# Substitutions in an antibody Fv against a putative HTH-type transcriptional regulator

Target, a putative bacterial HTH-type transcriptional regulator (residues unprefixed): MAPKATRVTNRIRALRAAAGGMTQAGLAERLGVTRQTVIAIEQGRYSPSLELAFQIARIFEQPLDTVFQYDEG

Starting Fv (heavy chain H: and light chain L:, each numbered sequentially): VH: QVQLVQSGAEVKKPGASVKVSCKASGYIFTWSILHWVRQAPGQGLEWMGRIEPFEGTTKYAPRLQDRVTMTRDTSTSTVYMELSSLRSEDTAVYYCARLFPSPKAYWGQGTTVTVSS VL: DVVMTQSPLSLPVTLGQPASISCKSSQSVLADEDITLLNWFQQRPGQSPRRLIYWASKRDSGVPDRFSGSGSGTDFTLKISRVEAEDVGVYYCMQMLHSPYTFGQGTRLEIK

The two are predicted to dock like this:
Amino acid sequence: MAPKATRVTNRIRALRAAAGGMTQAGLAERLGVTRQTVIAIEQGRYSPSLELAFQIARIFEQPLDTVFQYDEG
Amino acid sequence: QVQLVQSGAEVKKPGASVKVSCKASGYIFTWSILHWVRQAPGQGLEWMGRIEPFEGTTKYAPRLQDRVTMTRDTSTSTVYMELSSLRSEDTAVYYCARLFPSPKAYWGQGTTVTVSS
Amino acid sequence: DVVMTQSPLSLPVTLGQPASISCKSSQSVLADEDITLLNWFQQRPGQSPRRLIYWASKRDSGVPDRFSGSGSGTDFTLKISRVEAEDVGVYYCMQMLHSPYTFGQGTRLEIK
């Protein structure tokens, strides 16, 4: 069983709330990806590419390490 | 630099409608939610609602939701707030605001709407 | 609706002295471990509001370091370490976790 595919964690849900309730679909459209891709990233099923991670940070205008963290275990 | 420039003051009679505009510049318009907040003379701030400009989706304060409509025009980077069935208690300064992304918030200059008979 | 209760509502302060404003929310405004959706605004007479603090404790760009925010859960405090004449105005807390977003009643800061 592989319940978590990546040690990269994120605060995207909280950042969407801070943005006044941005939806997963709204974030996906800004990024040019599917809503399912955003859902999978938020749930920790895989880490985004480096470029996509920077694009997410750019949309929220936050440092990359505010948006994504690495869970050392 | 980020700017939010609002339309000019309005005087209306009870029962009329008002439509206030807020033109955004200095950032990617469709990336940030814009909020509307009003302030009656001598009173505090009241959140009215917000619009997500990419899809045009909205969320309104429940006590206003039957009278308020927020729209946007992406070609002009402008949002609009329309309040119908105006009453004297709707007399206020109306602000648009970009409260996210942090670390900087921006407010429009305010639009005075006066409702009087 | 989440009720935001400020105290005091009127705050006369001597120039150069500290000031402290309390804001209590009727529900938690914690969105994540380090993200508490509590803002503080200053409104000088005749002006648009200006954000001072976001996420309970982070200063907005360009805000002097004499302003600080603290608190968690439902209890929050804005402090001004030394009040200056330009600090006269009304201060509002605002929560942005639970729709509808709500403000405190405001605290009028005046120089005595």

All structures and effects of sequence changes were inferred from computational predictions, not measured.

(1) H:F100→T was of interest because it greatly improved predicted binding. In CDR-H3, phenylalanine had rested against target A18, A19 and F60, whereas threonine only grazed E61, and neighbouring H:P101 shifted from E61 to A18. A gain despite lost contacts suggested that the ring was too bulky for this site. This candidate became the parent sequence.

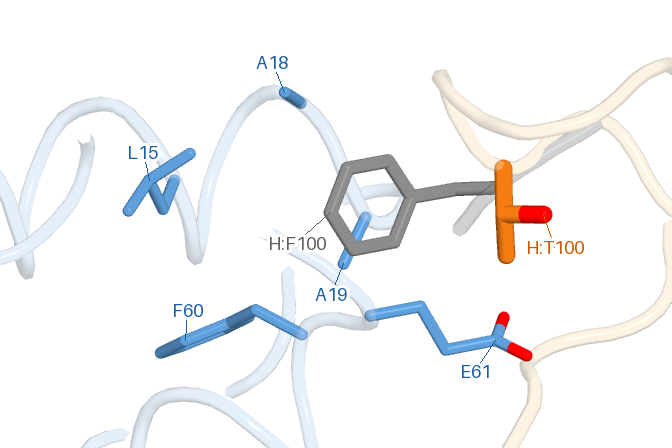
H:F100→T, with the old side chain in gray, the new one in orange, and target L15, A18, A19, F60 and E61 in blue. Here and below, any dashes link polar atoms that lie close in one sampled model; the text follows the consensus of the predictions, so the two can differ.

(2) Predicted binding after H:W31→Y/H:R98→N/L:L37→F was much weaker. In the parent sequence, H:W31 lay against target R30, R58 and I59, H:R98 formed a salt bridge with E61, and L:L37 covered A17 and A18. The candidate could not be placed reliably, and the lost charge could not be separated from the two changes in shape.

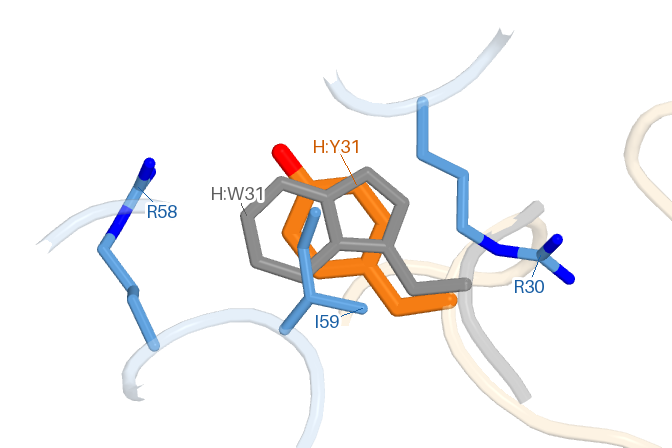
H:W31→Y, overlaid on the parent sequence's pose, with target R30, R58 and I59.

(3) The effect of L:M96→E was a large fall in predicted affinity. This CDR-L3 methionine had only brushed target A17, A18 and G20. No dependable pose emerged for the candidate, but a carboxylate may have been costly to bury beside these uncharged residues.

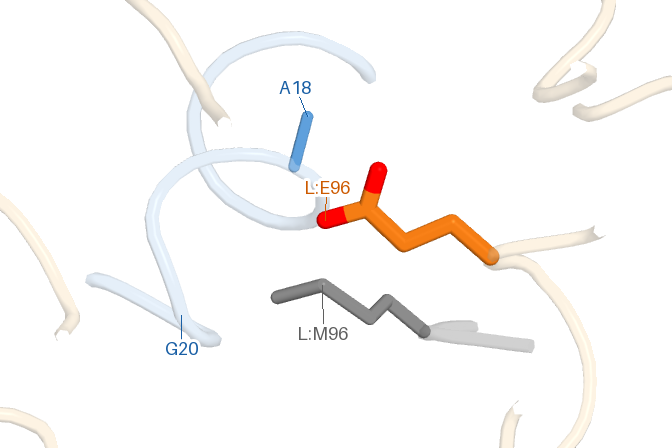
L:M96→E with target A18 and G20.

(4) H:I33→V/H:T100→F/L:Y101→S merited attention because it severely impaired modelled binding. At H:33, valine kept contact with target G20 but exchanged M22 for A19, while the restored phenylalanine again met A18, A19 and F60. Serine lost both the packing and the backbone hydrogen bond that L:Y101 had made with G20. The phenylalanine probably contributed, given candidate 1, as may a looser hold on the target's G20 loop.

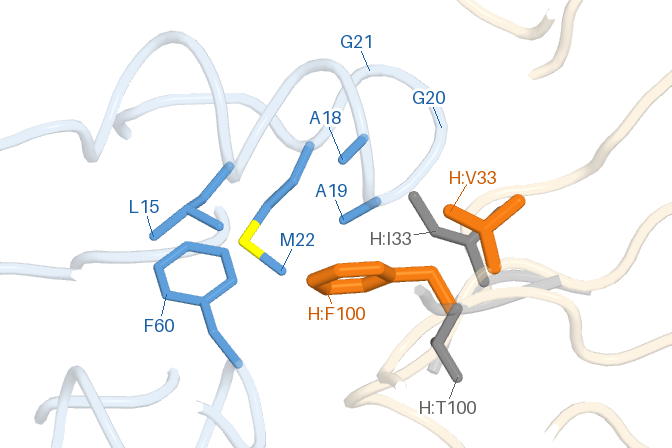
H:I33→V/H:T100→F with target A18, A19, G20, M22 and F60.

(5) Computed binding after H:I33→H/H:E52→D/L:Y101→T was far weaker, with no reliable pose. In the parent sequence, H:I33 contacted target G20 and M22, H:E52 formed a salt bridge with R30, and L:Y101 hydrogen-bonded to the G20 backbone. Aspartate and threonine may have been too short to keep these bonds, or histidine too polar for its site.

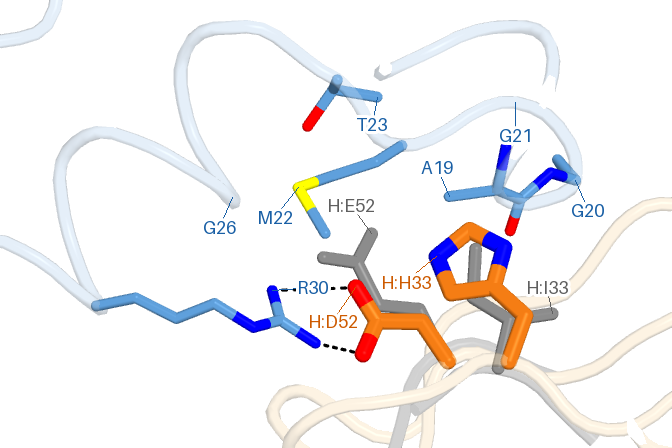
H:I33→H/H:E52→D with target G20, G21, M22, T23 and R30.

(6) H:F54→R/H:P101→S/L:I35→L sharply lowered predicted affinity. H:F54 had lain against target E29, H:P101 against A18, and L:I35 against R11, A14 and L15. The new complex was too uncertain to interpret. Disturbed nonpolar packing or a more flexible CDR-H3 were plausible causes, but neither was isolated.

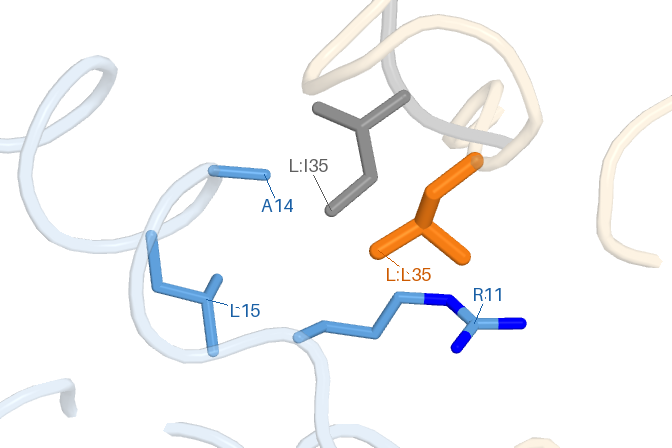
L:I35→L with target R11, A14 and L15.

(7) H:R98→S was informative because it greatly impaired predicted binding. The CDR-H3 arginine had formed a salt bridge with target E61, for which serine has neither the charge nor the reach. Although no trustworthy pose was obtained, this result and candidate 2 both suggested that the interface depended on that pairing.

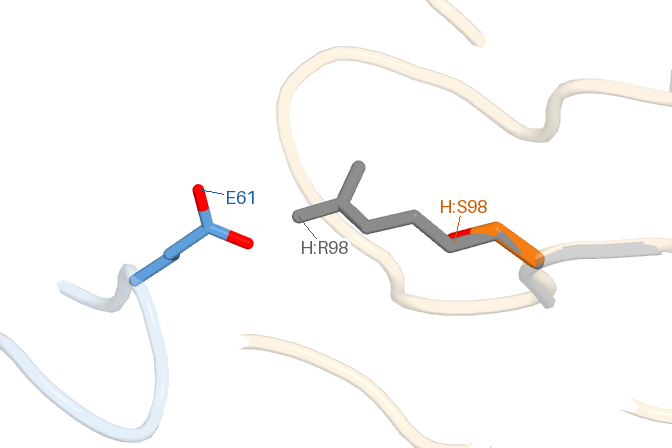
H:R98→S, overlaid on the parent sequence's pose, with target E61.

(8) Modelled binding after H:E55→V/H:S102→G/L:D32→A was stronger. In CDR-H2, valine removed a negative charge close to target E29 and settled against G26 and E29, while H:E52 gained contact with M22 and hydrogen bonds to T23. H:102 stayed marginal, L:32 gave up its salt bridge with R11, and H:T30 lost a backbone hydrogen bond to R30. Relief of charge repulsion was a plausible explanation, although the substitutions were made together. This candidate became the parent sequence.

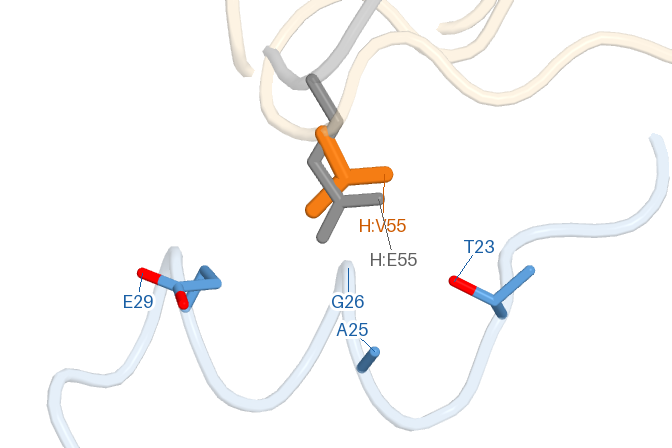
H:E55→V with target T23, A25, G26 and E29.

(9) The effect of H:T57→D was a rise in predicted affinity. The CDR-H2 threonine had scarcely reached target T23, whereas aspartate sat against it. No salt bridge appeared, so a closer fit to this polar loop residue may have accounted for the gain. This candidate became the parent sequence.

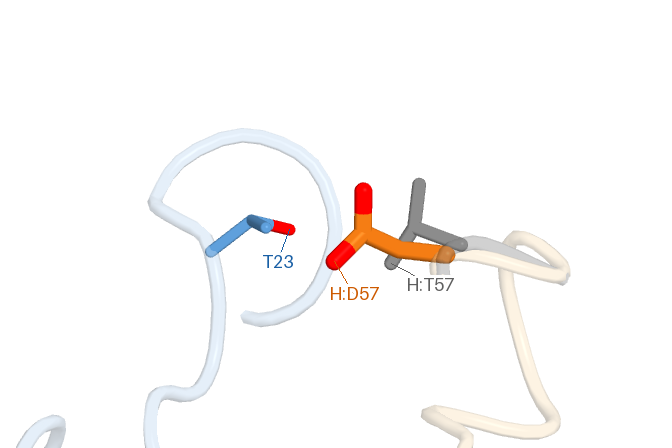
H:T57→D with target T23.

(10) L:E33→P was of note because it left predicted binding essentially unchanged. Both residues made only glancing contact with target R11, although adjacent L:A32 now leaned on that arginine. This CDR-L1 position appeared not to need its charge, and the parent sequence was retained.

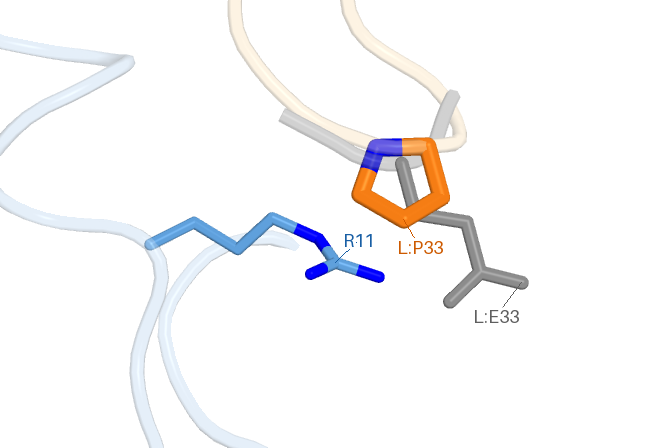
L:E33→P with target R11.

(11) Computed binding after L:A32→D was about the same. Aspartate restored closer contact with target R11 and A14 without re-forming the earlier salt bridge, and H:P101 lost contact with F60. The reversion was not kept, but it suggested that alanine here had added little to candidate 8.

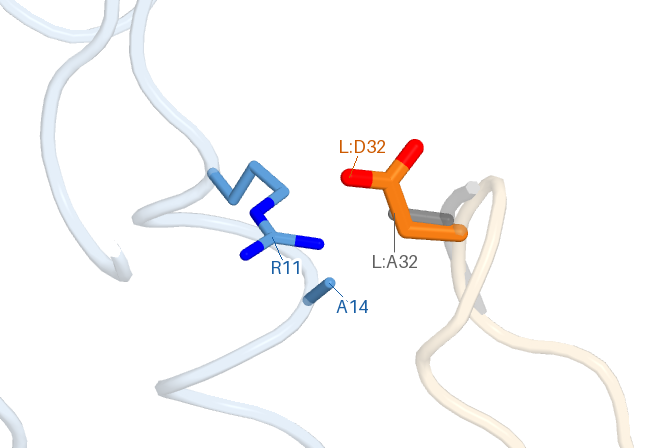
L:A32→D with target R11 and A14.

(12) L:A31→W/L:W55→Y/L:M96→Y greatly lowered modelled affinity and left no credible pose. L:A31 had sat against target A14, L:W55 had spanned L15, A18, Q62 and T66, and L:M96 had skimmed A17 through G20. Large rings at L:31 and L:96 may have crowded the target helix, and tyrosine may have covered less surface than the CDR-L2 tryptophan.

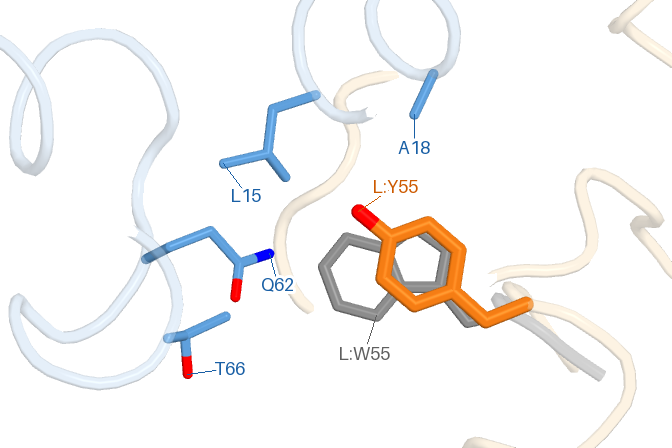
L:W55→Y with target L15, A18, Q62 and T66.

(13) H:S32→D/H:R50→L/L:M96→L was instructive because it severely impaired predicted binding. H:S32 had been peripheral, but aspartate placed a like charge near target E61. Leucine at H:50 touched G20 but could not replace the arginine's hydrogen bonds to the G20 and G21 backbone. L:L96 retained only a faint contact with A17, and heavy-chain packing against M22 and R30 diminished. Repulsion and lost hydrogen bonds could each have contributed.

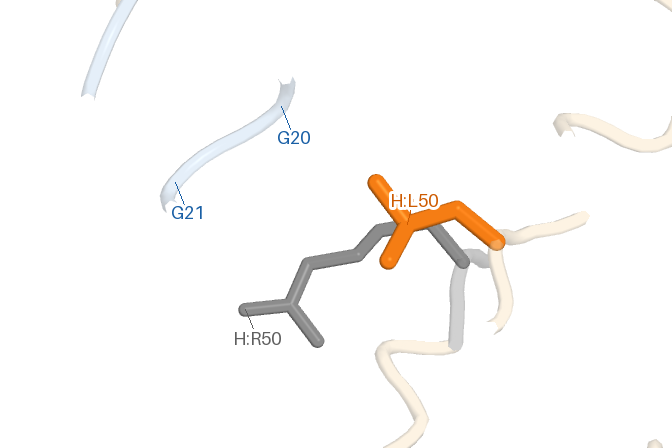
H:R50→L with target G20 and G21.

(14) Predicted binding after H:I28→T/H:F54→A/H:G102→S was about the same. Neither residue at H:28 engaged the target consistently, alanine at H:54 kept R30 but lost E29, and H:102 remained marginal. H:T30 regained its backbone hydrogen bond to R30, while H:T100 lost a hydrogen bond it had acquired with E61. The three positions appeared tolerant, although opposing effects could have cancelled. The parent sequence was retained.

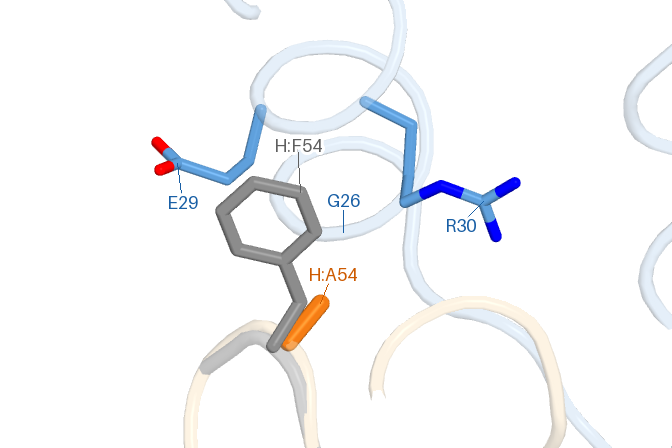
H:F54→A with target G26, E29 and R30.

(15) H:T30→L kept computed affinity roughly unchanged. Threonine and leucine alike hardly reached target R30, suggesting that this CDR-H1 side chain mattered little. The substitution was not carried forward.

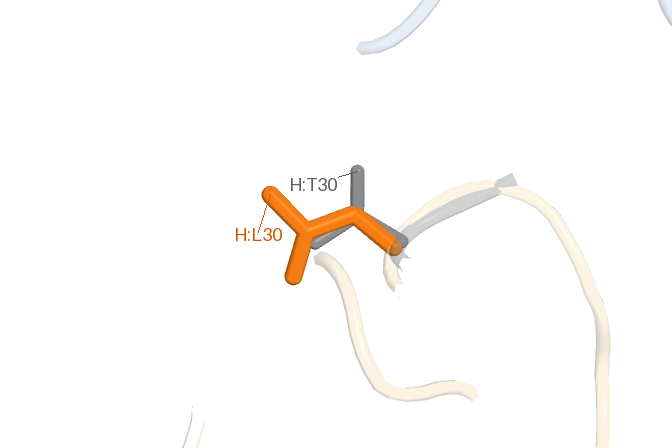
H:T30→L, with no target residue close enough to be drawn.

Candidate 9 was the best overall, with far stronger predicted binding than the starting Fv and a confidently modelled interface. It carried H:E55→V/H:T57→D/H:F100→T/H:S102→G/L:D32→A.

Final sequence: VH: QVQLVQSGAEVKKPGASVKVSCKASGYIFTWSILHWVRQAPGQGLEWMGRIEPFVGDTKYAPRLQDRVTMTRDTSTSTVYMELSSLRSEDTAVYYCARLTPGPKAYWGQGTTVTVSS VL: DVVMTQSPLSLPVTLGQPASISCKSSQSVLAAEDITLLNWFQQRPGQSPRRLIYWASKRDSGVPDRFSGSGSGTDFTLKISRVEAEDVGVYYCMQMLHSPYTFGQGTRLEIK

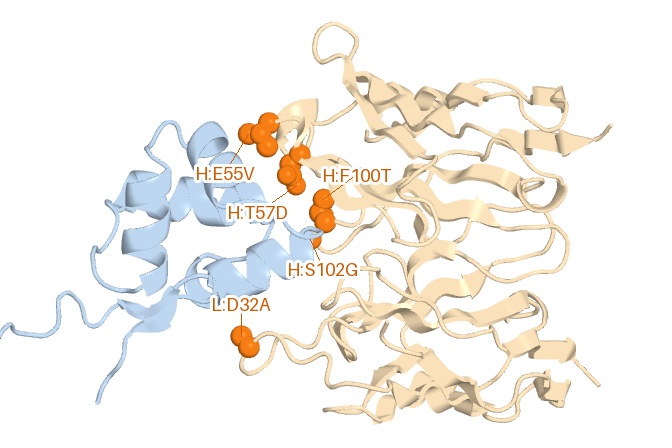
The whole final complex, with the target in pale blue, the binder in pale orange and side chains that differ from the start as orange spheres.

The predictions most clearly favored arginine at H:98 to pair with target E61, a small polar threonine at H:100, and aspartate at H:57 against T23. Evidence from combined substitutions was less direct. It favored long hydrogen-bond donors, H:R50 and L:Y101, at the backbone of G20 and G21, glutamate at H:52 to reach T23 and R30, and an uncharged residue at H:55 beside E29. Nonpolar packing in the best model came from aromatic H:W31 and L:W55, aliphatic H:I33, L:I35 and L:L37, and compact H:P101 and L:A31.

The predictions disfavored a bulky ring at H:100, a negative charge at L:96 and loss of the H:98 arginine, and more tentatively, acidic side chains facing target E29 or E61. H:30, L:32 and L:33 tolerated the changes tried, as probably did H:28, H:54 (to alanine) and H:102.